The target was the protein component of bacterial ribonuclease P: MVSLGGFNTLKLHKEFQYVYKKGKNQHTASVVLFYLPQDGIRKVGFTATKKLGNAVKRNRAKRRMRACFCEFSPDLKDGIYIFVAKIALFDTSHENFKNDFKKVLYRAKTIA

The starting nanobody, numbered sequentially along its chain, was: DVQLVESGGGLVQAGGSLRLSCAASGFSVSDYDMYWGRQAPGKGREWVSGIVGDDGTTAYAKSVKGRFTISRDNAKNTLYLQMNNLKPEDTALYYCAREESYTSDNDYWGQGTQVTVSS

Folding the sequences together gives this model.
Amino acid sequence: MVSLGGFNTLKLHKEFQYVYKKGKNQHTASVVLFYLPQDGIRKVGFTATKKLGNAVKRNRAKRRMRACFCEFSPDLKDGIYIFVAKIALFDTSHENFKNDFKKVLYRAKTIA
Amino acid sequence: DVQLVESGGGLVQAGGSLRLSCAASGFSVSDYDMYWGRQAPGKGREWVSGIVGDDGTTAYAKSVKGRFTISRDNAKNTLYLQMNNLKPEDTALYYCAREESYTSDNDYWGQGTQVTVSS
Repeated sequence: MVSLGGFNTLKLHKEFQYVYKKGKNQHTASVVLFYLPQDGIRKVGFTATKKLGNAVKRNRAKRRMRACFCEFSPDLKDGIYIFVAKIALFDTSHENFKNDFKKVLYRAKTIA
Repeated sequence: DVQLVESGGGLVQAGGSLRLSCAASGFSVSDYDMYWGRQAPGKGREWVSGIVGDDGTTAYAKSVKGRFTISRDNAKNTLYLQMNNLKPEDTALYYCAREESYTSDNDYWGQGTQVTVSS
């Protein structure tokens, strides 16, 4: 079992597709959150599409999102979270990216 | 049908300015995140600047920040890129694009307009 900040990581393609279809999204210039409220479930996923660049760039984007997630995860409501990197992430400072990350969490009403 | 038509490119001396336009049809520019990209000869595509559809928040690549300004005119359904203090390394084919989905690789984009900056 893979755990991140008290959340299990999503593994299966169909889990991602379900959240994209049923959840609501919030977005900024650098990051998007798809959130599906679900009591008793704490799952998280991170994605970066190929339009962002090669595997090195995509893995860097995922690492930045994971690091930010761990800072906020103690304060989050139950549910399924998927974070999607946008290309502006690569030109966004750590502090500004963290502010965008907080903004999507706030707008999605995920802070307990 | 979705169409994006860029214009305003040309030849300009270093230190000069150009304003690019992207006329959109088939959708409203305020409903989608949009961006400018560029491609220099023999290089891959480079993202330049973007604007978030619903709140108008802008973002810039480090190489152009402070020199370029993205904007839009919703009444004219047009996206703009004001380029100031142009440098020879800004020479490229500039294209606008509409982000189709946060979860896919398929964006709509135009054929582009050439910007050539001479020293």

Every structure and every effect on binding described here came from a model's predictions, and none was measured.

The first mutant had arginine in place of both Glu99 and Asp105, in the nanobody's CDR3. Predicted binding was greatly reduced. Glu99 had formed salt bridges with the target's Lys51 and Lys86, while Asp105 had hydrogen-bonded to the target's Thr49 and the backbone of Lys50 and Lys51. The model could no longer place the nanobody reliably, plausibly because positive side chains now faced those lysines.

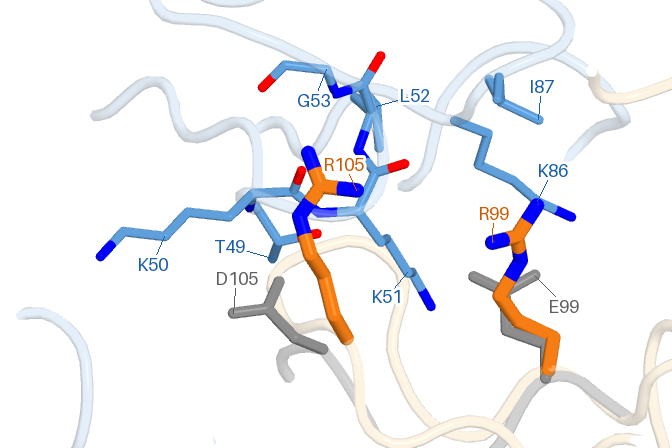
Arginines at 99 and 105, overlaid on the earlier pose near target Lys50, Lys51 and Lys86, with old side chains gray, new ones orange and target residues blue. These views use one predicted model apiece and draw its polar contacts as dashes; the text counts only contacts that most of the models share.

Next came proline in place of Glu100 and Asp105, with phenylalanine in place of Thr103. The calculation strongly disfavored this relative to the start. Glu100 had made no consistent contact, but Thr103 had rested against the target's Tyr20 and Phe34. No dependable complex emerged. Prolines restrict a backbone and may have distorted CDR3, although losing Asp105 or enlarging residue 103 could also have been responsible.

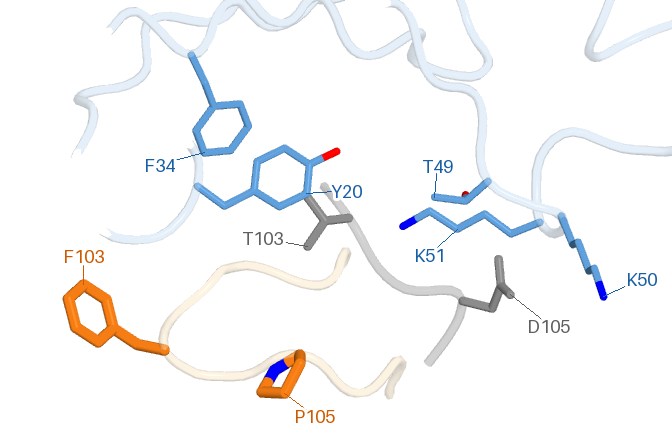
Proline at 105 and phenylalanine at 103, overlaid on the earlier pose beside target Tyr20, Phe34 and Lys50.

With valine in place of Asp54 and alanine in place of Thr57, both in CDR2, the modelled interface improved over the start. Asp54 had grazed the target's His27, and valine grazed both His27 and Arg107. Residue 57 had no lasting contact in either form, and CDR3 actually lost some contact, so the contacts did not explain the gain. This became the best design so far.

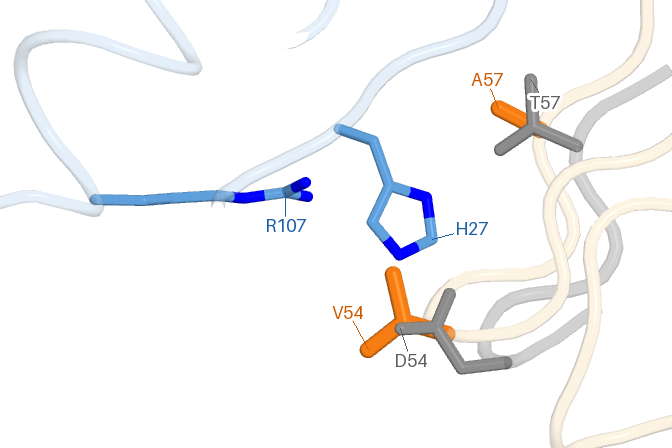
Valine at 54 and alanine at 57, with target His27 and Arg107.

Onto that design went valine in place of Ala59 in CDR2 and leucine in place of Ser104 in CDR3. Predicted binding was reduced. Valine packed against the target's Ala29 and Ala88, which alanine had only brushed, while leucine stayed as marginal as serine. Elsewhere, binder Lys62 lost its packing on target Asp91, and binder Asp105 its hydrogen bond to target Thr49, perhaps outweighing the added packing.

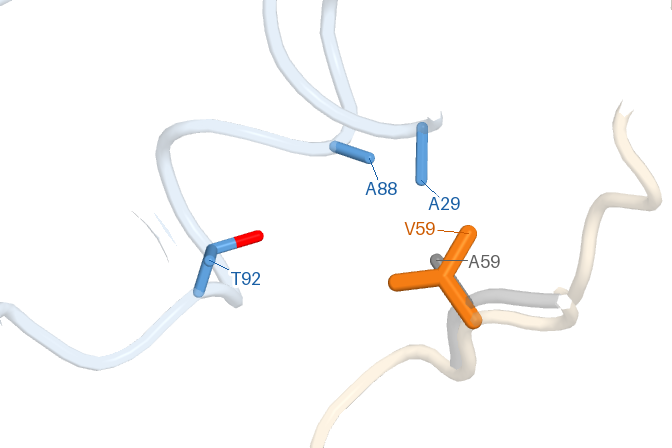
Valine in place of Ala59, near target Ala29 and Ala88.

Tryptophan in place of Asp33 in CDR1, together with tyrosine in place of Asp107 in CDR3, was disfavored by the calculation. Asp33 had hydrogen-bonded to the target's His27 and formed a salt bridge with Lys86, whereas tryptophan simply lay against Ala29 and Lys86. At 107, a salt bridge to target Lys51 gave way to packing. Losing the polar contacts of Asp33 was a likely cost, though the mutant did not isolate it.

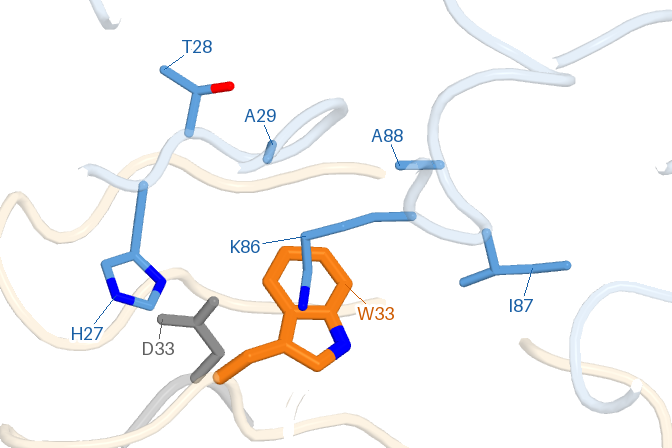
Tryptophan in place of Asp33, beside target His27, Ala29 and Lys86.

Another mutant carried valine in place of Ala57 and isoleucine in place of Thr103. The modelled interface deteriorated. Valine just reached the target's Ala29, and isoleucine sat against target Tyr20 as threonine had. Binder Val52 lost its packing on target Thr28, but the contacts offered little other explanation.

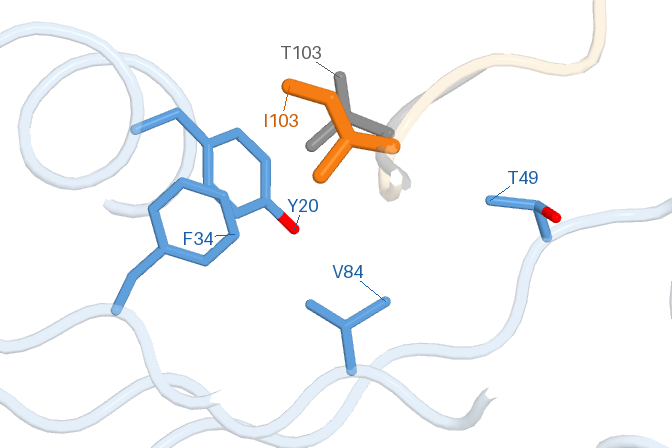
Isoleucine in place of Thr103, near target Tyr20 and Phe34.

Histidine in place of Val52, lysine in place of Asp55 and serine in place of Asp105 sharply reduced predicted binding. In CDR2, Val52 had nestled against the target's His27, Thr28 and Ala29, and Asp55 had paired with its Arg107. Lysine would put like charges together there, and serine might fall short of the partners of Asp105. With the nanobody's placement now uncertain, these possibilities could not be separated.

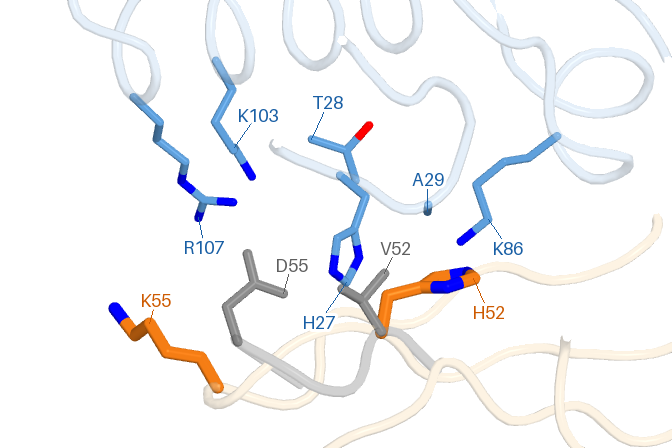
Histidine at 52 and lysine at 55, overlaid on the earlier pose near target His27, Ala29 and Arg107.

Then came alanine in place of Val52, threonine in place of Ser101 and glycine in place of Asp105, a combination the calculation heavily disfavored. Ser101, in CDR3, had made a backbone hydrogen bond to target Lys51, which threonine could in principle keep. The model settled on no convincing arrangement, perhaps because trimming residues 52 and 105 removed support from both CDR2 and CDR3.

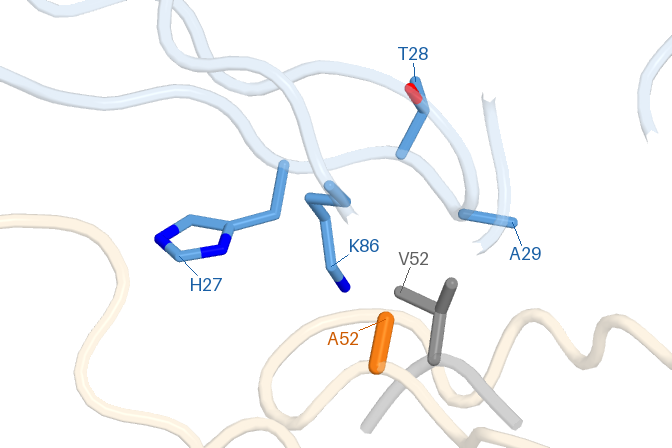
Alanine in place of Val52, with target His27, Thr28 and Ala29.

With tyrosine in place of Asp33 and glutamate in place of Asp105, the modelled interface deteriorated severely, leaving no trustworthy pose. Tyrosine removed the charge that had faced the target's Lys86. Glutamate preserved charge, but its extra length may have fitted poorly against the target backbone at Lys50 and Lys51. Either could have accounted for the result.

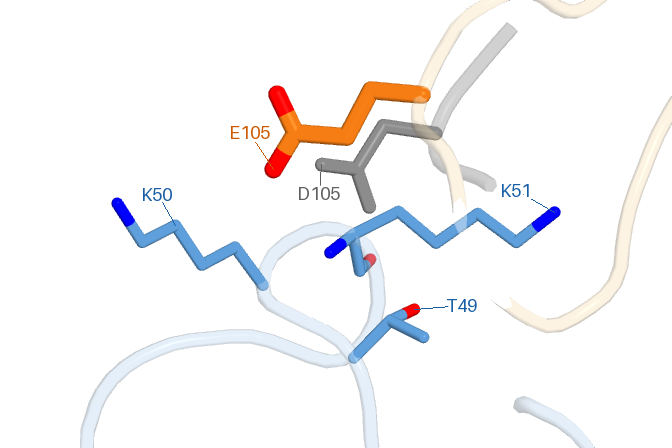
Glutamate in place of Asp105, beside target Thr49, Lys50 and Lys51.

The next mutant combined aspartate in place of Val52, valine in place of Tyr102 and tryptophan in place of Asp107. Predicted binding was improved. Asp52 hydrogen-bonded to the target's His27 and formed a salt bridge with Lys86. In CDR3, Val102 gave up tyrosine's hydrogen bond to His27, but packed against the target's hydrophobic Val32 and Phe34 and made a backbone hydrogen bond to Lys51. Trp107 lay against that lysine, replacing a salt bridge. Elsewhere, binder Tyr35 gained packing on target Ile87, and the framework's Trp47 a hydrogen bond to target Asp91. No substitution could be credited alone, and all three were carried into the new best design so far.

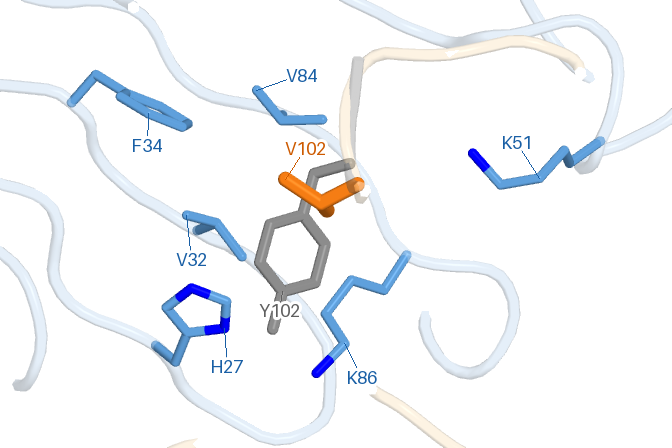
Valine in place of Tyr102, among target His27, Val32, Phe34 and Val84.

On that background, leucine in place of Val102 and tryptophan in place of Thr103 were strongly disfavored by the calculation. The smaller residues had fitted against the target's Val32, Phe34 and Tyr20. With both enlarged, the model could not position the nanobody with confidence, suggesting that this hydrophobic patch lacked room for the pair.

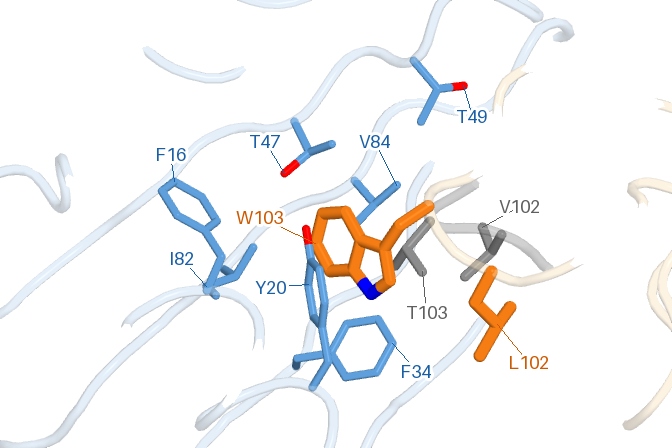
Leucine at 102 and tryptophan at 103, overlaid on the earlier pose near target Tyr20, Phe34 and Val84.

Valine in place of Asp52, a return to the starting residue, greatly improved predicted binding. Valine surrendered aspartate's bonds to the target's His27 and Lys86 and packed against Thr28 and Ala29. Other binder residues took up those partners: Asp33 hydrogen-bonded to His27, Tyr35 hydrogen-bonded to Lys86, and Glu99 formed a salt bridge with the same lysine. Asp52 had apparently been competing with them, so the earlier gain probably arose at 102 or 107. This mutant became the best design so far.

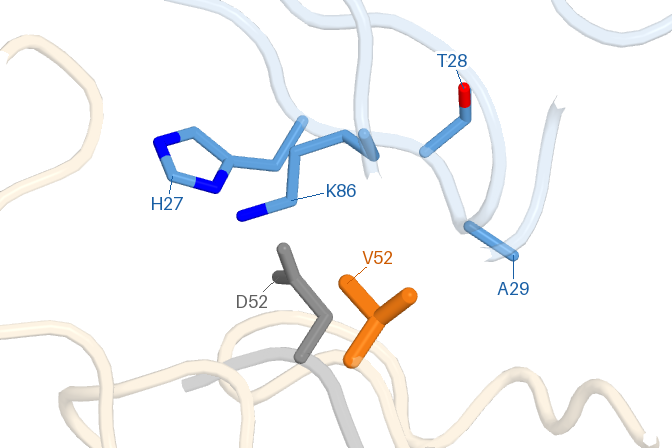
Valine in place of Asp52, with target His27, Thr28, Ala29 and Lys86.

Glutamine in place of Val54 left predicted binding essentially unchanged. Where valine had skimmed the target's His27, glutamine packed against it and hydrogen-bonded to its backbone and to target Asn25. However, binder Tyr35 and Trp107 lost their hydrogen bonds to target Lys86 and the Lys51 backbone, respectively. Gains and losses seemed to cancel, and valine stayed.

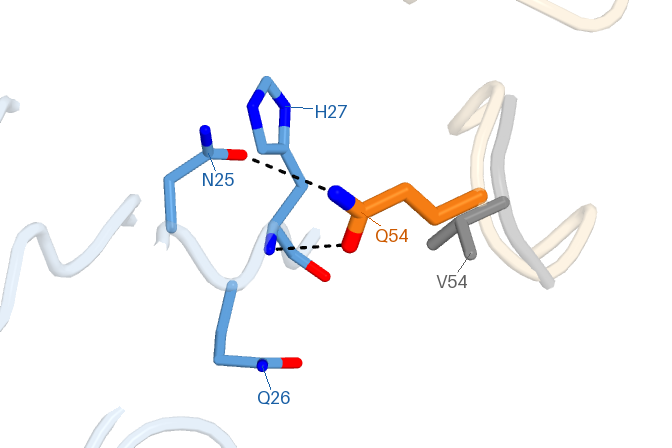
Glutamine in place of Val54, beside target Asn25, Gln26 and His27.

Isoleucine in place of Thr103, with aspartate in place of Trp107, was computed to be unfavorable. Isoleucine kept contact with the target's Tyr20 and exchanged Phe34 for Val84. Aspartate restored the salt bridge to target Lys51, at the expense of tryptophan's packing and its hydrogen bond to that residue's backbone. Although binder Asp105 gained hydrogen bonds, Tyr35 lost hold of target Lys86 and Ile87, and Trp47 lost its bond to target Asp91, which may have mattered more.

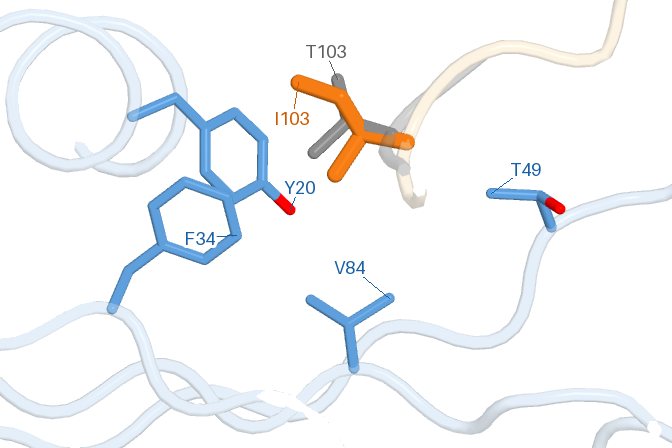
Isoleucine in place of Thr103, with target Tyr20, Phe34 and Val84.

When threonine in place of Ser28 accompanied aspartate in place of Trp107, the modelled interface deteriorated greatly. Residue 28, in CDR1, made no consistent contact either way, while the changes at binder positions 35, 47, 105 and 107 repeated those of the previous mutant. That pointed to losing tryptophan as the shared cost, though the contacts did not explain why this drop was larger.

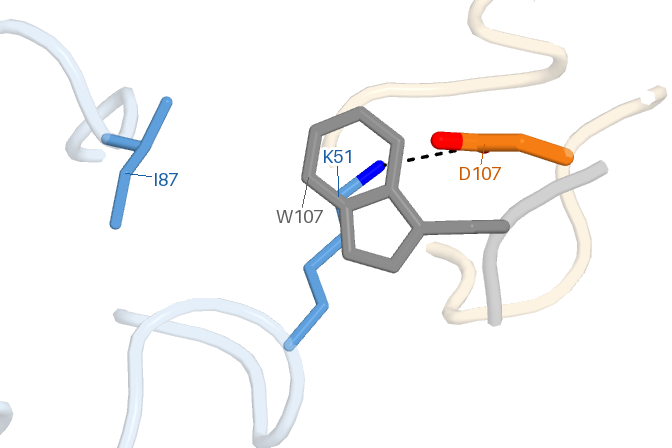
Aspartate in place of Trp107, near target Lys51 and Ile87.

Aspartate in place of Glu99 reduced predicted binding. Glutamate had bridged the target's Lys51 and Lys86, whereas aspartate, one carbon shorter, paired only with Lys51. Hydrogen bonds from binder Tyr35 and the Val102 backbone also disappeared. With the charge unchanged, reach appeared to be what mattered.

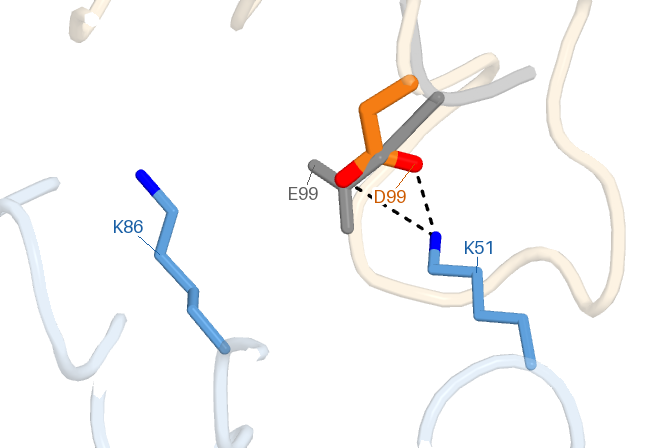
Aspartate in place of Glu99, with target Lys51 and Lys86.

Glutamate in place of Tyr35 in CDR1, with serine in place of Thr103, was computed to be highly unfavorable. Tyr35 had hydrogen-bonded to the target's Lys86 and leaned on Ile87, while Thr103 had packed against target Tyr20 and Phe34. Both substitutions removed nonpolar surface, possibly explaining why no reliable complex was predicted.

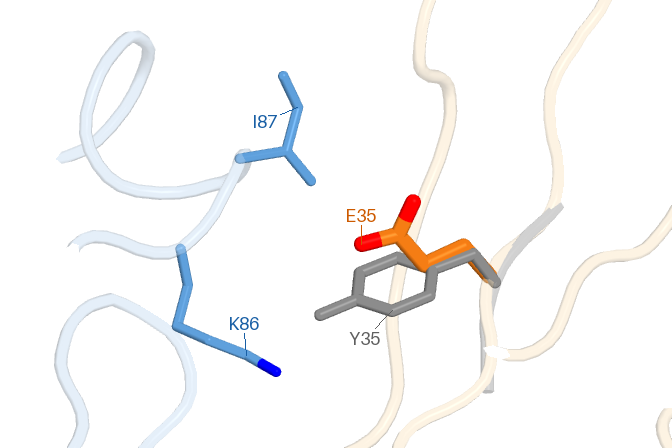
Glutamate in place of Tyr35, overlaid on the earlier pose beside target Lys86 and Ile87.

The best design overall therefore had valine in place of Asp54, alanine in place of Thr57, valine in place of Tyr102 and tryptophan in place of Asp107. Its interface was confidently modelled, and its predicted binding was greatly improved over the start.

Its sequence was: DVQLVESGGGLVQAGGSLRLSCAASGFSVSDYDMYWGRQAPGKGREWVSGIVGVDGATAYAKSVKGRFTISRDNAKNTLYLQMNNLKPEDTALYYCAREESVTSDNWYWGQGTQVTVSS

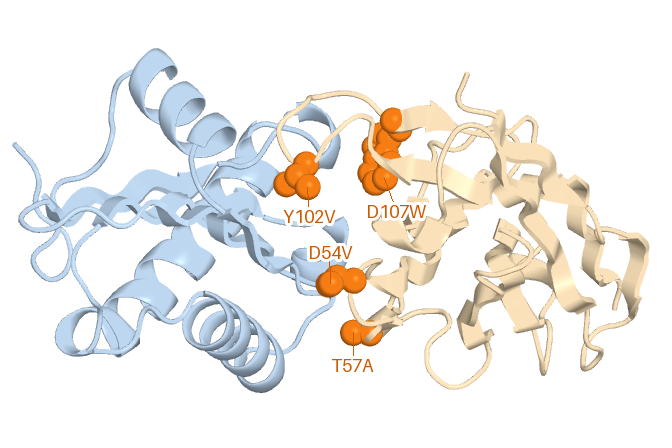
The whole final complex, with the target pale blue, the nanobody pale orange and the side chains that differ from the start as orange spheres.

Against this target, the predictions favored well-placed acids on the binder: Asp33 facing His27 and Lys86, Asp55 facing Arg107, and Glu99 long enough to span Lys51 and Lys86. They also favored keeping Asp105 against target Lys50, although it was only ever replaced alongside other residues.

Around those acids, they favored compact side chains, with Val52 on the target's Thr28 and Ala29, and Val102 and Thr103 on its patch of Tyr20, Val32, Phe34 and Val84. Aromatic residues completed the preferred interface: Tyr35 at target Lys86 and Ile87, Trp47 at target Ile87, Ala88 and Asp91, and Trp107 along target Lys51. Position 54 accepted valine or glutamine about equally.

The calculation disfavored mutants that reversed the acidic charges, put prolines into CDR3 or enlarged residues 102 and 103 together. Nor did it favor an acid beside every lysine: at binder position 52, and probably at 107, packing was preferred to another salt bridge.